Antibody replacements at the Natterin-3 interface

The target is Natterin-3 from Entelegynae, possibly a single domain of it: MAYCGPTSYRPVAEWVQASNGSLPPNAIEVGYDGGDIIYVGRAHHQGDNIPGKFVPSHGSCYVAWGGEEHAYHQYEVLVAPYGVTLEWRFASGSDLPPGAIQGGSTADGEPLFIGRVNHDGAMCSGKVHPSHGVLYVPYGGQECPHDTFEVLVARTINF

The starting antibody Fv, numbered sequentially along each chain: VH: EVQLVQSGAEVKKPGASVKVSCKASGYTFAYIIIHWVRQAPGQGLEWIGGILPIIDKIKYRRKFQGRVTMTADTSTSTVYMELSSLRSEDTAVYYCTRDPRDGPPRGEDYWGQGTLVTVSS VL: DVQVTQSPSSLSASVGDRVTITCRSSQSDELEWLYRLLSWYLHKPGKAPQLLIHGASKRASGVPDRFSGSGSGTDFTLTISSLQPEDFATYYCLQSYNMRWTFGQGTKVEIK

Structure prediction before any mutation:
Amino acid sequence: MAYCGPTSYRPVAEWVQASNGSLPPNAIEVGYDGGDIIYVGRAHHQGDNIPGKFVPSHGSCYVAWGGEEHAYHQYEVLVAPYGVTLEWRFASGSDLPPGAIQGGSTADGEPLFIGRVNHDGAMCSGKVHPSHGVLYVPYGGQECPHDTFEVLVARTINF
Amino acid sequence: EVQLVQSGAEVKKPGASVKVSCKASGYTFAYIIIHWVRQAPGQGLEWIGGILPIIDKIKYRRKFQGRVTMTADTSTSTVYMELSSLRSEDTAVYYCTRDPRDGPPRGEDYWGQGTLVTVSS
Amino acid sequence: DVQVTQSPSSLSASVGDRVTITCRSSQSDELEWLYRLLSWYLHKPGKAPQLLIHGASKRASGVPDRFSGSGSGTDFTLTISSLQPEDFATYYCLQSYNMRWTFGQGTKVEIK
């Protein structure tokens, strides 16, 4: 694994291939955009493997890149089977809490983490870019930056 | 075509201020970080700060905190860098540059032509 | 603040030589720099800096194959496998984190 950041469990969650709006069981919910439940998705774009938002009613996973929102009908969905505890923790900039889950990477090998934010009344997920200190979410055709957000973390189990 | 065009050379006295502009074209201005970098004669490259216009997120190198102000005007796609209380050691060529991280094509960067600021009595 | 130190500060070499420049990132918080966002720039007097290497090891568009980057952790290397006359310049590493850029102090490469 190219990322040596906060402690995380292997394999507390996994990526499941999906297409055309199919929603695997145990998918990680982000929140709502109107009547739509938004899930954590991921798609390859221009050599990057980008976490974004999966919208089943649209048949699409959306990812932010290059100032724009990009739609994919073939994507991965993050799932957390068997009572795995994942949670959303407040973060800002590049100050990520322990256990932040690496959701993807840029073509340059930068780890991308999974974040969410309320953008214009919609709870959107996207990529946390440590080099920029920004969460980027796909919304309304655009790559929308936020410098305060929640990041998806896996809890450390203490015995 | 992405272009960054800077304002012309300036000559200033110590204690004055200078405001350098950087007009961007050929990309979605508000969503991509612009950095300012300078080089004084005989010195290395020095980062001054950066701005992400759409959310007005700004970072300055600590050395310049209190003397530098960066602003962006999204209606004209222009970033400004103002440096106050000028000293002779602020004589340098000042560059604006687009952060190469998020824009196509990957592996290219775009720099303004540079603005020479001369501080002399 | 992150500090970035290049070595050597200058060197002299002949056309055809293999040249190696190193860049070491100091850390006040090890986790911040682990994101491996190191770039190498070439700078010649009177011209804007030019990106050579991004992501520690990937050549920028139009950069000749004789330039290569490597490294991990705190230590990064730029290698010029066979120095050419046009490679006379000052080279900088750049660490990027949280919208901040930190340049190394530069390595001046002079041709004998």

Structures and outcomes here are all computed, so each change in binding is a prediction rather than a measurement.

The first mutant changes VH leucine 52 to aspartate and VH isoleucine 55 to proline, for a predicted loss against the starting baseline. VH Leu52 only grazes target Val134, while VH Ile55 rests against target Pro145 and Asp147. The mutant cannot be placed reliably on the target, so there are no new contacts to explain the loss.

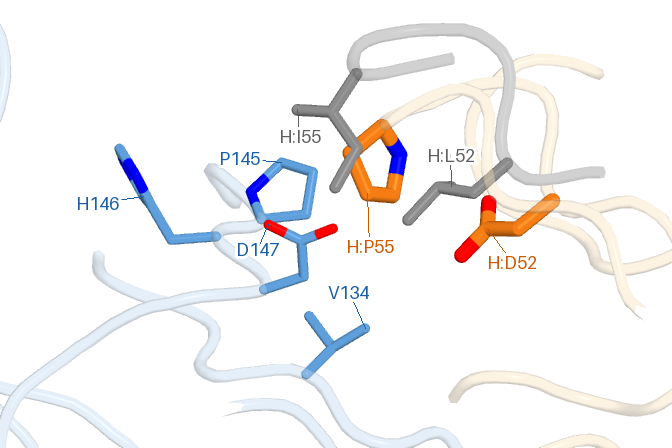
VH Leu52 to Asp and Ile55 to Pro, with old side chains gray, new ones orange, and target Val134, Pro145 and Asp147 blue. The close-ups each come from a single predicted structure, whose polar contacts are dashed; the text follows the consensus of the predictions, so the two can differ.

Changing VL lysine 58 to phenylalanine gives a predicted gain and becomes the baseline. The lysine touches target Ala107 and Asp108 and hydrogen bonds to the Ala107 backbone. The phenylalanine keeps only the Asp108 contact, so a rigid ring may suit this surface better than a flexible, charged chain.

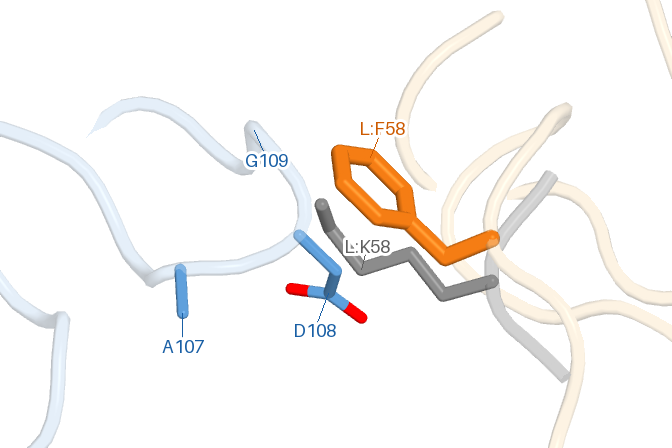
VL Lys58 to Phe, beside target Ala107, Asp108 and Gly109.

VL leucine 37 to lysine leaves the prediction about level, and the baseline stands. The leucine lies against target Glu110, Pro130 and Ser131, whereas the lysine just brushes target Asp108. Positive charge near an acidic patch may offset the lost packing.

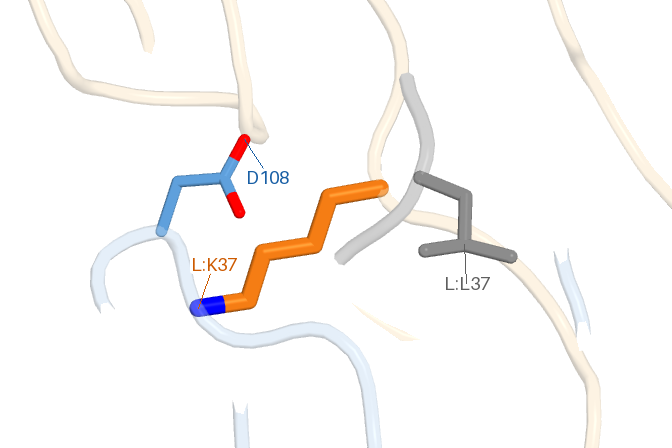
VL Leu37 to Lys near target Asp108, with the old binder overlaid on the new pose.

Pairing VL histidine 54 to tyrosine with VL asparagine 98 to aspartate makes little predicted difference, and neither is kept. VL Tyr54 still touches target Asp108 but lacks the histidine's hydrogen bond. VL Asp98 stays against target Ser94 without the backbone bond to target Pro130. The contacts do not explain why losing these bonds costs so little.

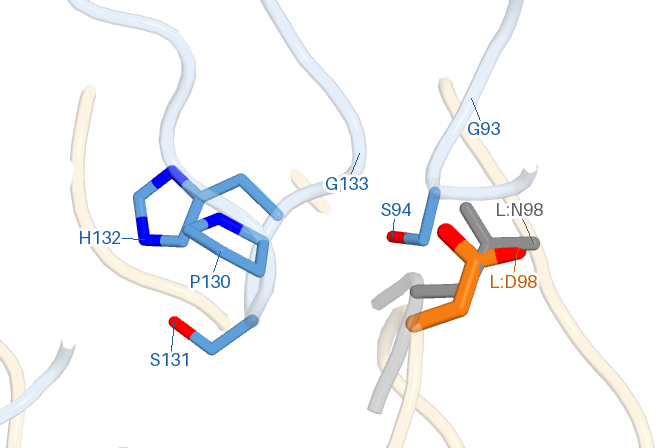
VL Asn98 to Asp, with target Ser94, Pro130 and Ser131.

With VH lysine 57 to asparagine and VL leucine 37 to tyrosine, the modelled interface deteriorates sharply. In the baseline, VH Lys57 hydrogen bonds to the backbone of target Gly133 and touches target Asp147. Asparagine may be too short for that, or tyrosine too bulky beside target Glu110 and Ser131, but the mutant yields no dependable structure to check.

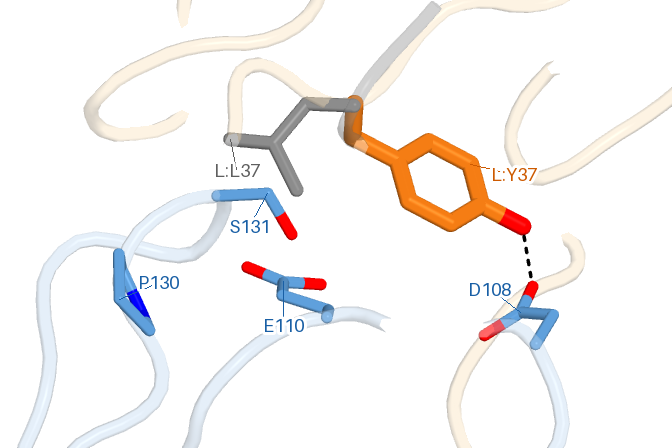
VL Leu37 to Tyr, among target Glu110, Pro130 and Ser131.

VL tryptophan 33 to valine, together with VL phenylalanine 58 to arginine, brings a predicted loss. The tryptophan covers target Pro111, Phe113 and Pro130, while the valine makes no lasting contact. VL Arg58 forms a salt bridge with target Asp108, and VL Tyr35 reaches target Phe113. These additions apparently cannot make up for removing the two aromatic side chains.

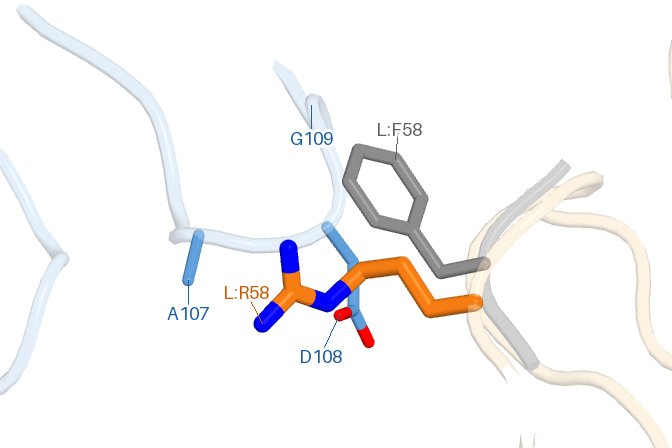
VL Phe58 to Arg, beside target Ala107, Asp108 and Gly109.

VH proline 104 to serine produces a large predicted gain and joins the baseline. The proline sits against target Trp65, which the serine hardly reaches. Elsewhere, VH Tyr31, Ile32 and Lys57 gain contacts with target Gln142, Gly66 and Val134, respectively, although VH Arg106 loses its salt bridge to target Asp48 and VH Asp102 leaves target His132. Removing proline's backbone constraint may let the loops settle into a better overall fit.

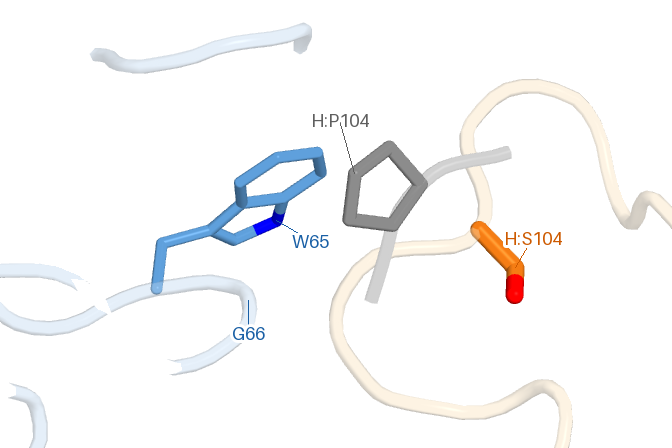
VH Pro104 to Ser, next to target Trp65 and Gly66.

The next mutant combines VH tyrosine 31 to serine with VL tyrosine 97 to phenylalanine. The modelled interface improves, and both replacements are carried forward. VH Tyr31 touches target Gly67, Gln142 and Glu143, hydrogen bonding to Gln142; the smaller serine instead bonds to the Glu143 backbone and meets target Pro145. VL Phe97, lacking a hydroxyl, gives up a hydrogen bond to target Ser94 but stays against it and adds target Pro130. New hydrogen bonds also join VH Thr28, VL Gly55 and VL Asn98 to target Glu68, Asp108 and Ser94, respectively. Either replacement, or both, could be responsible.

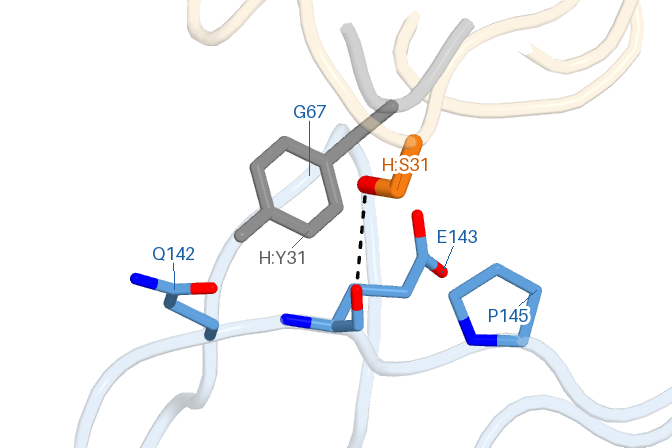
VH Tyr31 to Ser, with target Gly67, Gln142, Glu143 and Pro145.

A replacement of VH isoleucine 32 to asparagine gives a predicted loss. The isoleucine rests on target Gly66, while the asparagine only skims Gly66 and Gly67, and VH Thr28, Ser31 and Leu52 each lose a contact. A nonpolar side chain here probably helps seat the surrounding loops.

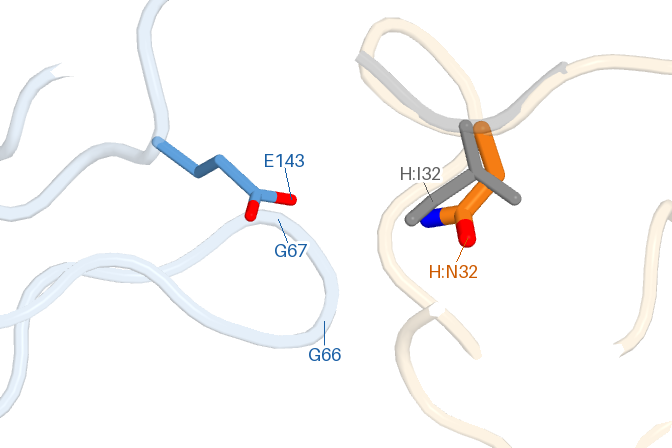
VH Ile32 to Asn, near target Gly66, Gly67 and Glu143.

For VH aspartate 99 to histidine, the predicted loss is large. The aspartate hydrogen bonds to target His132. The histidine still touches that residue but bonds to target Ser131 instead, and VH Thr28 and Ser31 lose their hydrogen bonds to the target. A compact carboxylate seems a much better partner for the target's imidazole ring.

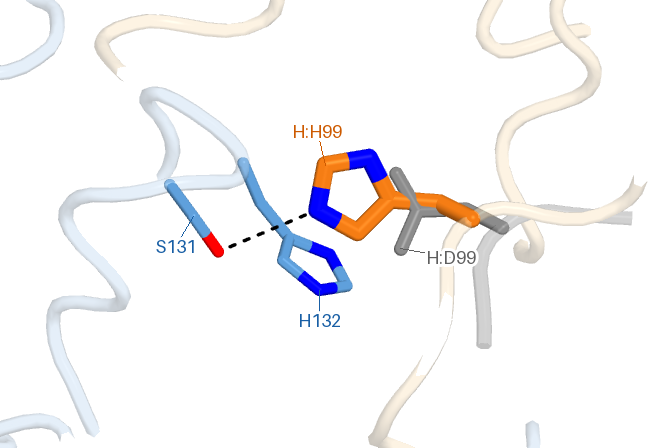
VH Asp99 to His, facing target Ser131 and His132.

VL arginine 36 to lysine is essentially neutral in the model and is not kept. Both positive side chains lie against target Gly109, suggesting that this contact does not need arginine's broader tip.

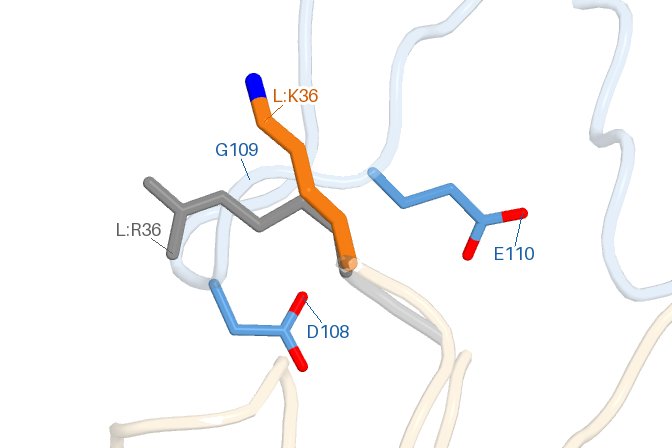
VL Arg36 to Lys, alongside target Asp108, Gly109 and Glu110.

On changing VH glycine 103 to proline, the modelled interface deteriorates. Neither residue makes much contact with target Trp65 or Gly66, but the backbones of VH Arg101 and VL Gly55 lose their hydrogen bonds to target His129 and Asp108, respectively. The loop may need a shape that glycine allows and proline resists.

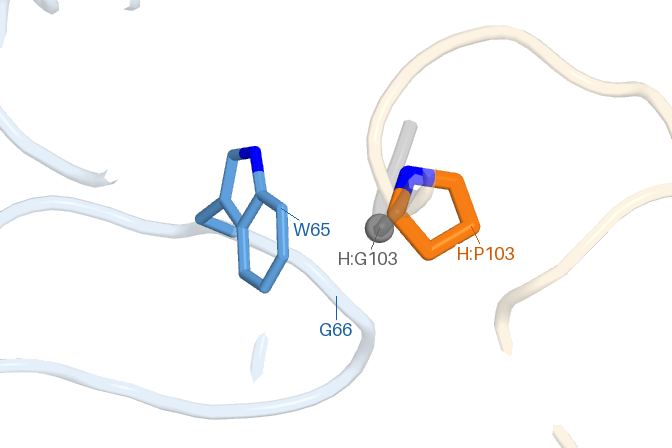
VH Gly103 to Pro, next to target Trp65 and Gly66.

Combining VH proline 105 to glycine with VL leucine 37 to histidine causes a large predicted loss. The proline's packing against target Gln46 and Trp65 dwindles to a faint touch on Trp65. VL His37 trades contact with target Glu110 and Ser131 for a hydrogen bond to target Asp108, and nearby VL Trp33 and Arg36 lose contacts too. Poorer packing at either site could account for the result.

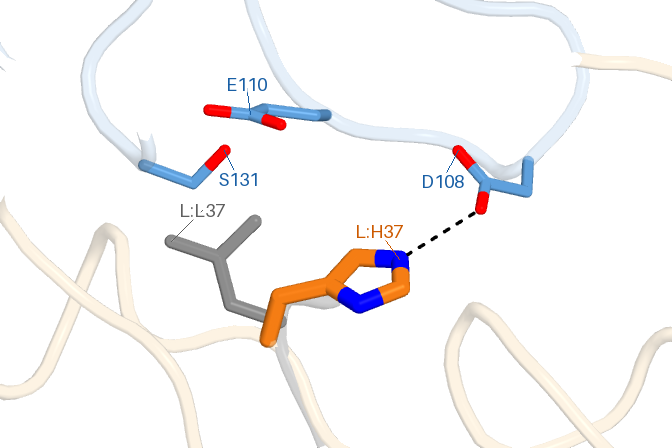
VL Leu37 to His, among target Asp108, Glu110 and Ser131.

VH threonine 28 to valine scarcely moves the prediction, so the baseline keeps threonine. The similarly shaped valine stays against target Gly67 and touches target Glu68 without hydrogen bonding to it. That bond appears dispensable.

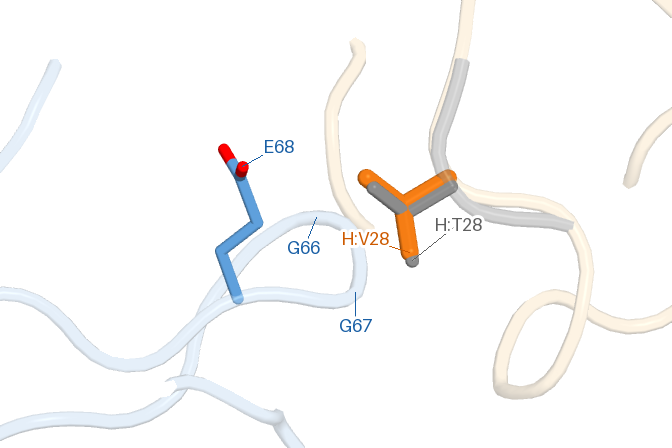
VH Thr28 to Val, beside target Gly66, Gly67 and Glu68.

VH lysine 57 to arginine plus VL methionine 99 to glutamate leads to a steep predicted loss. The arginine gains a salt bridge with target Asp147 but gives up the bond to the target's Gly133 backbone and the contact with its Val134. The glutamate still touches target His132, but the backbone bond to target Ser131 is gone. Those backbone bonds may be worth more than the salt bridge, or the glutamate's charge may be costly to bury.

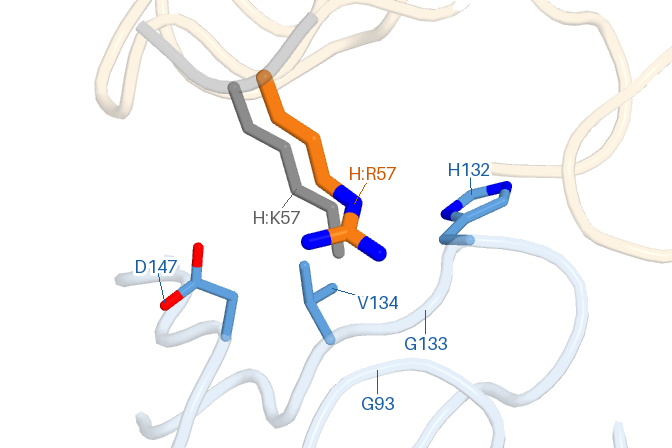
VH Lys57 to Arg, with target Gly133, Val134 and Asp147.

With VH isoleucine 33 to phenylalanine, the modelled interface deteriorates greatly. Both side chains meet target His132, but VH Leu52 now loses target Val134, and VL Gly55 and Asn98 each lose a hydrogen bond. The larger ring may push the partners out of alignment, at a cost that a new salt bridge from VH Lys57 to target Asp147 does not repay.

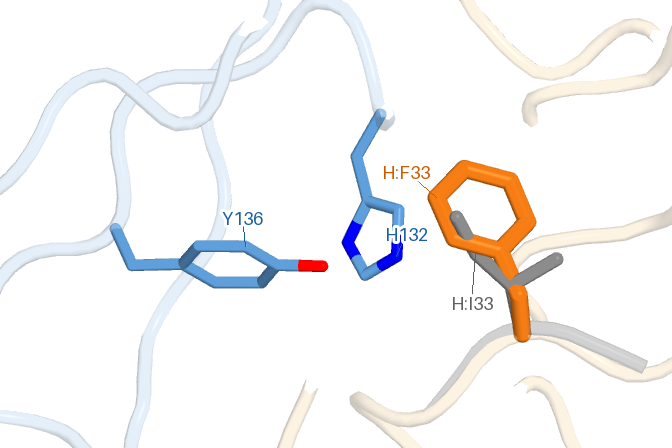
VH Ile33 to Phe, near target His132 and Tyr136.

Changing VH isoleucine 55 to glutamate and VL leucine 37 to phenylalanine results in a large predicted loss. The glutamate keeps the contact with target Pro145 but brings negative charge close to target Asp147. The phenylalanine holds target Glu110 and loses target Ser131. Charge repulsion and a poorly fitting ring are both plausible causes.

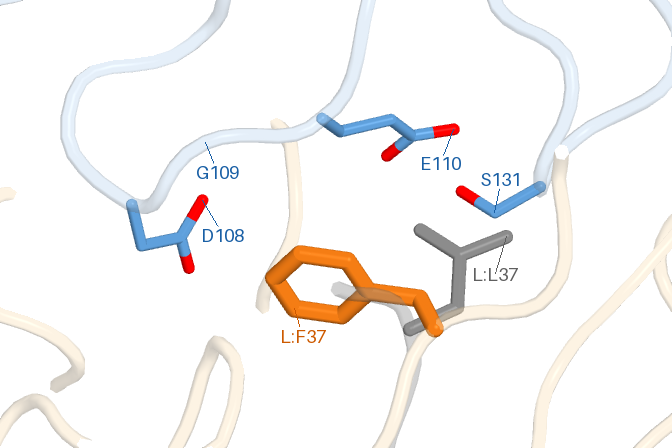
VL Leu37 to Phe, among target Asp108, Glu110 and Ser131.

The best design overall carries VH Ser31, VH Ser104, VL Phe58 and VL Phe97, and shows a large predicted gain over the start, with a confidently modelled interface: VH: EVQLVQSGAEVKKPGASVKVSCKASGYTFASIIIHWVRQAPGQGLEWIGGILPIIDKIKYRRKFQGRVTMTADTSTSTVYMELSSLRSEDTAVYYCTRDPRDGSPRGEDYWGQGTLVTVSS VL: DVQVTQSPSSLSASVGDRVTITCRSSQSDELEWLYRLLSWYLHKPGKAPQLLIHGASFRASGVPDRFSGSGSGTDFTLTISSLQPEDFATYYCLQSFNMRWTFGQGTKVEIK

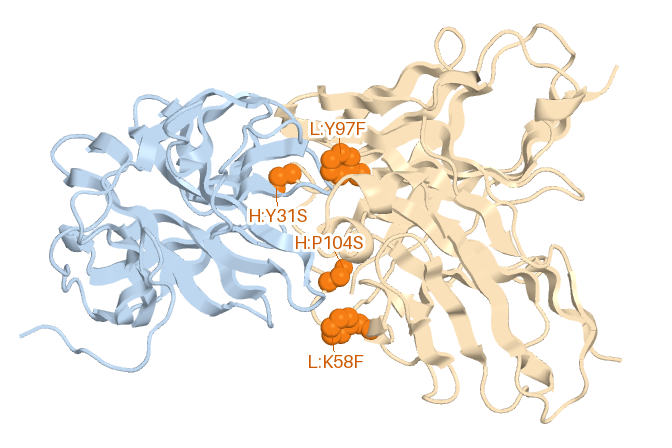
The whole final complex, with the target pale blue, the binder pale orange, and side chains that differ from the start as orange spheres.

The predictions favor a close fit around the target's Pro130 to His132 loop. Target His132 is best served by a small acidic partner at VH 99 and a moderately sized aliphatic one at VH 33, while VL Asn98 and Met99 pair with the loop's backbone. Nonpolar packing surrounds this center: VH Leu52, Ile54 and Ile55 on target Pro145, VH Ile32 on target Gly66, VH Pro105 on target Trp65, and VL Trp33 on target Pro111 and Phe113. VH Lys57 reaches the target's Gly133 backbone. Several of these residues are varied only in pairs, and the salt bridges from VH Arg101 to target Asp108 and Glu110, and from VH Asp102 to target Lys127, go untested.

The models also prefer phenylalanine over lysine at VL 58, glycine and serine over proline at VH 103 and 104, and VH Ser31 together with VL Phe97. VH 28 and VL 36 tolerate conservative replacements. The changes to avoid are rings at VH 33 or 99, a polar residue at VH 32, and probably rings at VL 37 or negative charge near target Asp147. An added salt bridge is no assurance of a predicted gain when packing or backbone hydrogen bonds are lost along the way.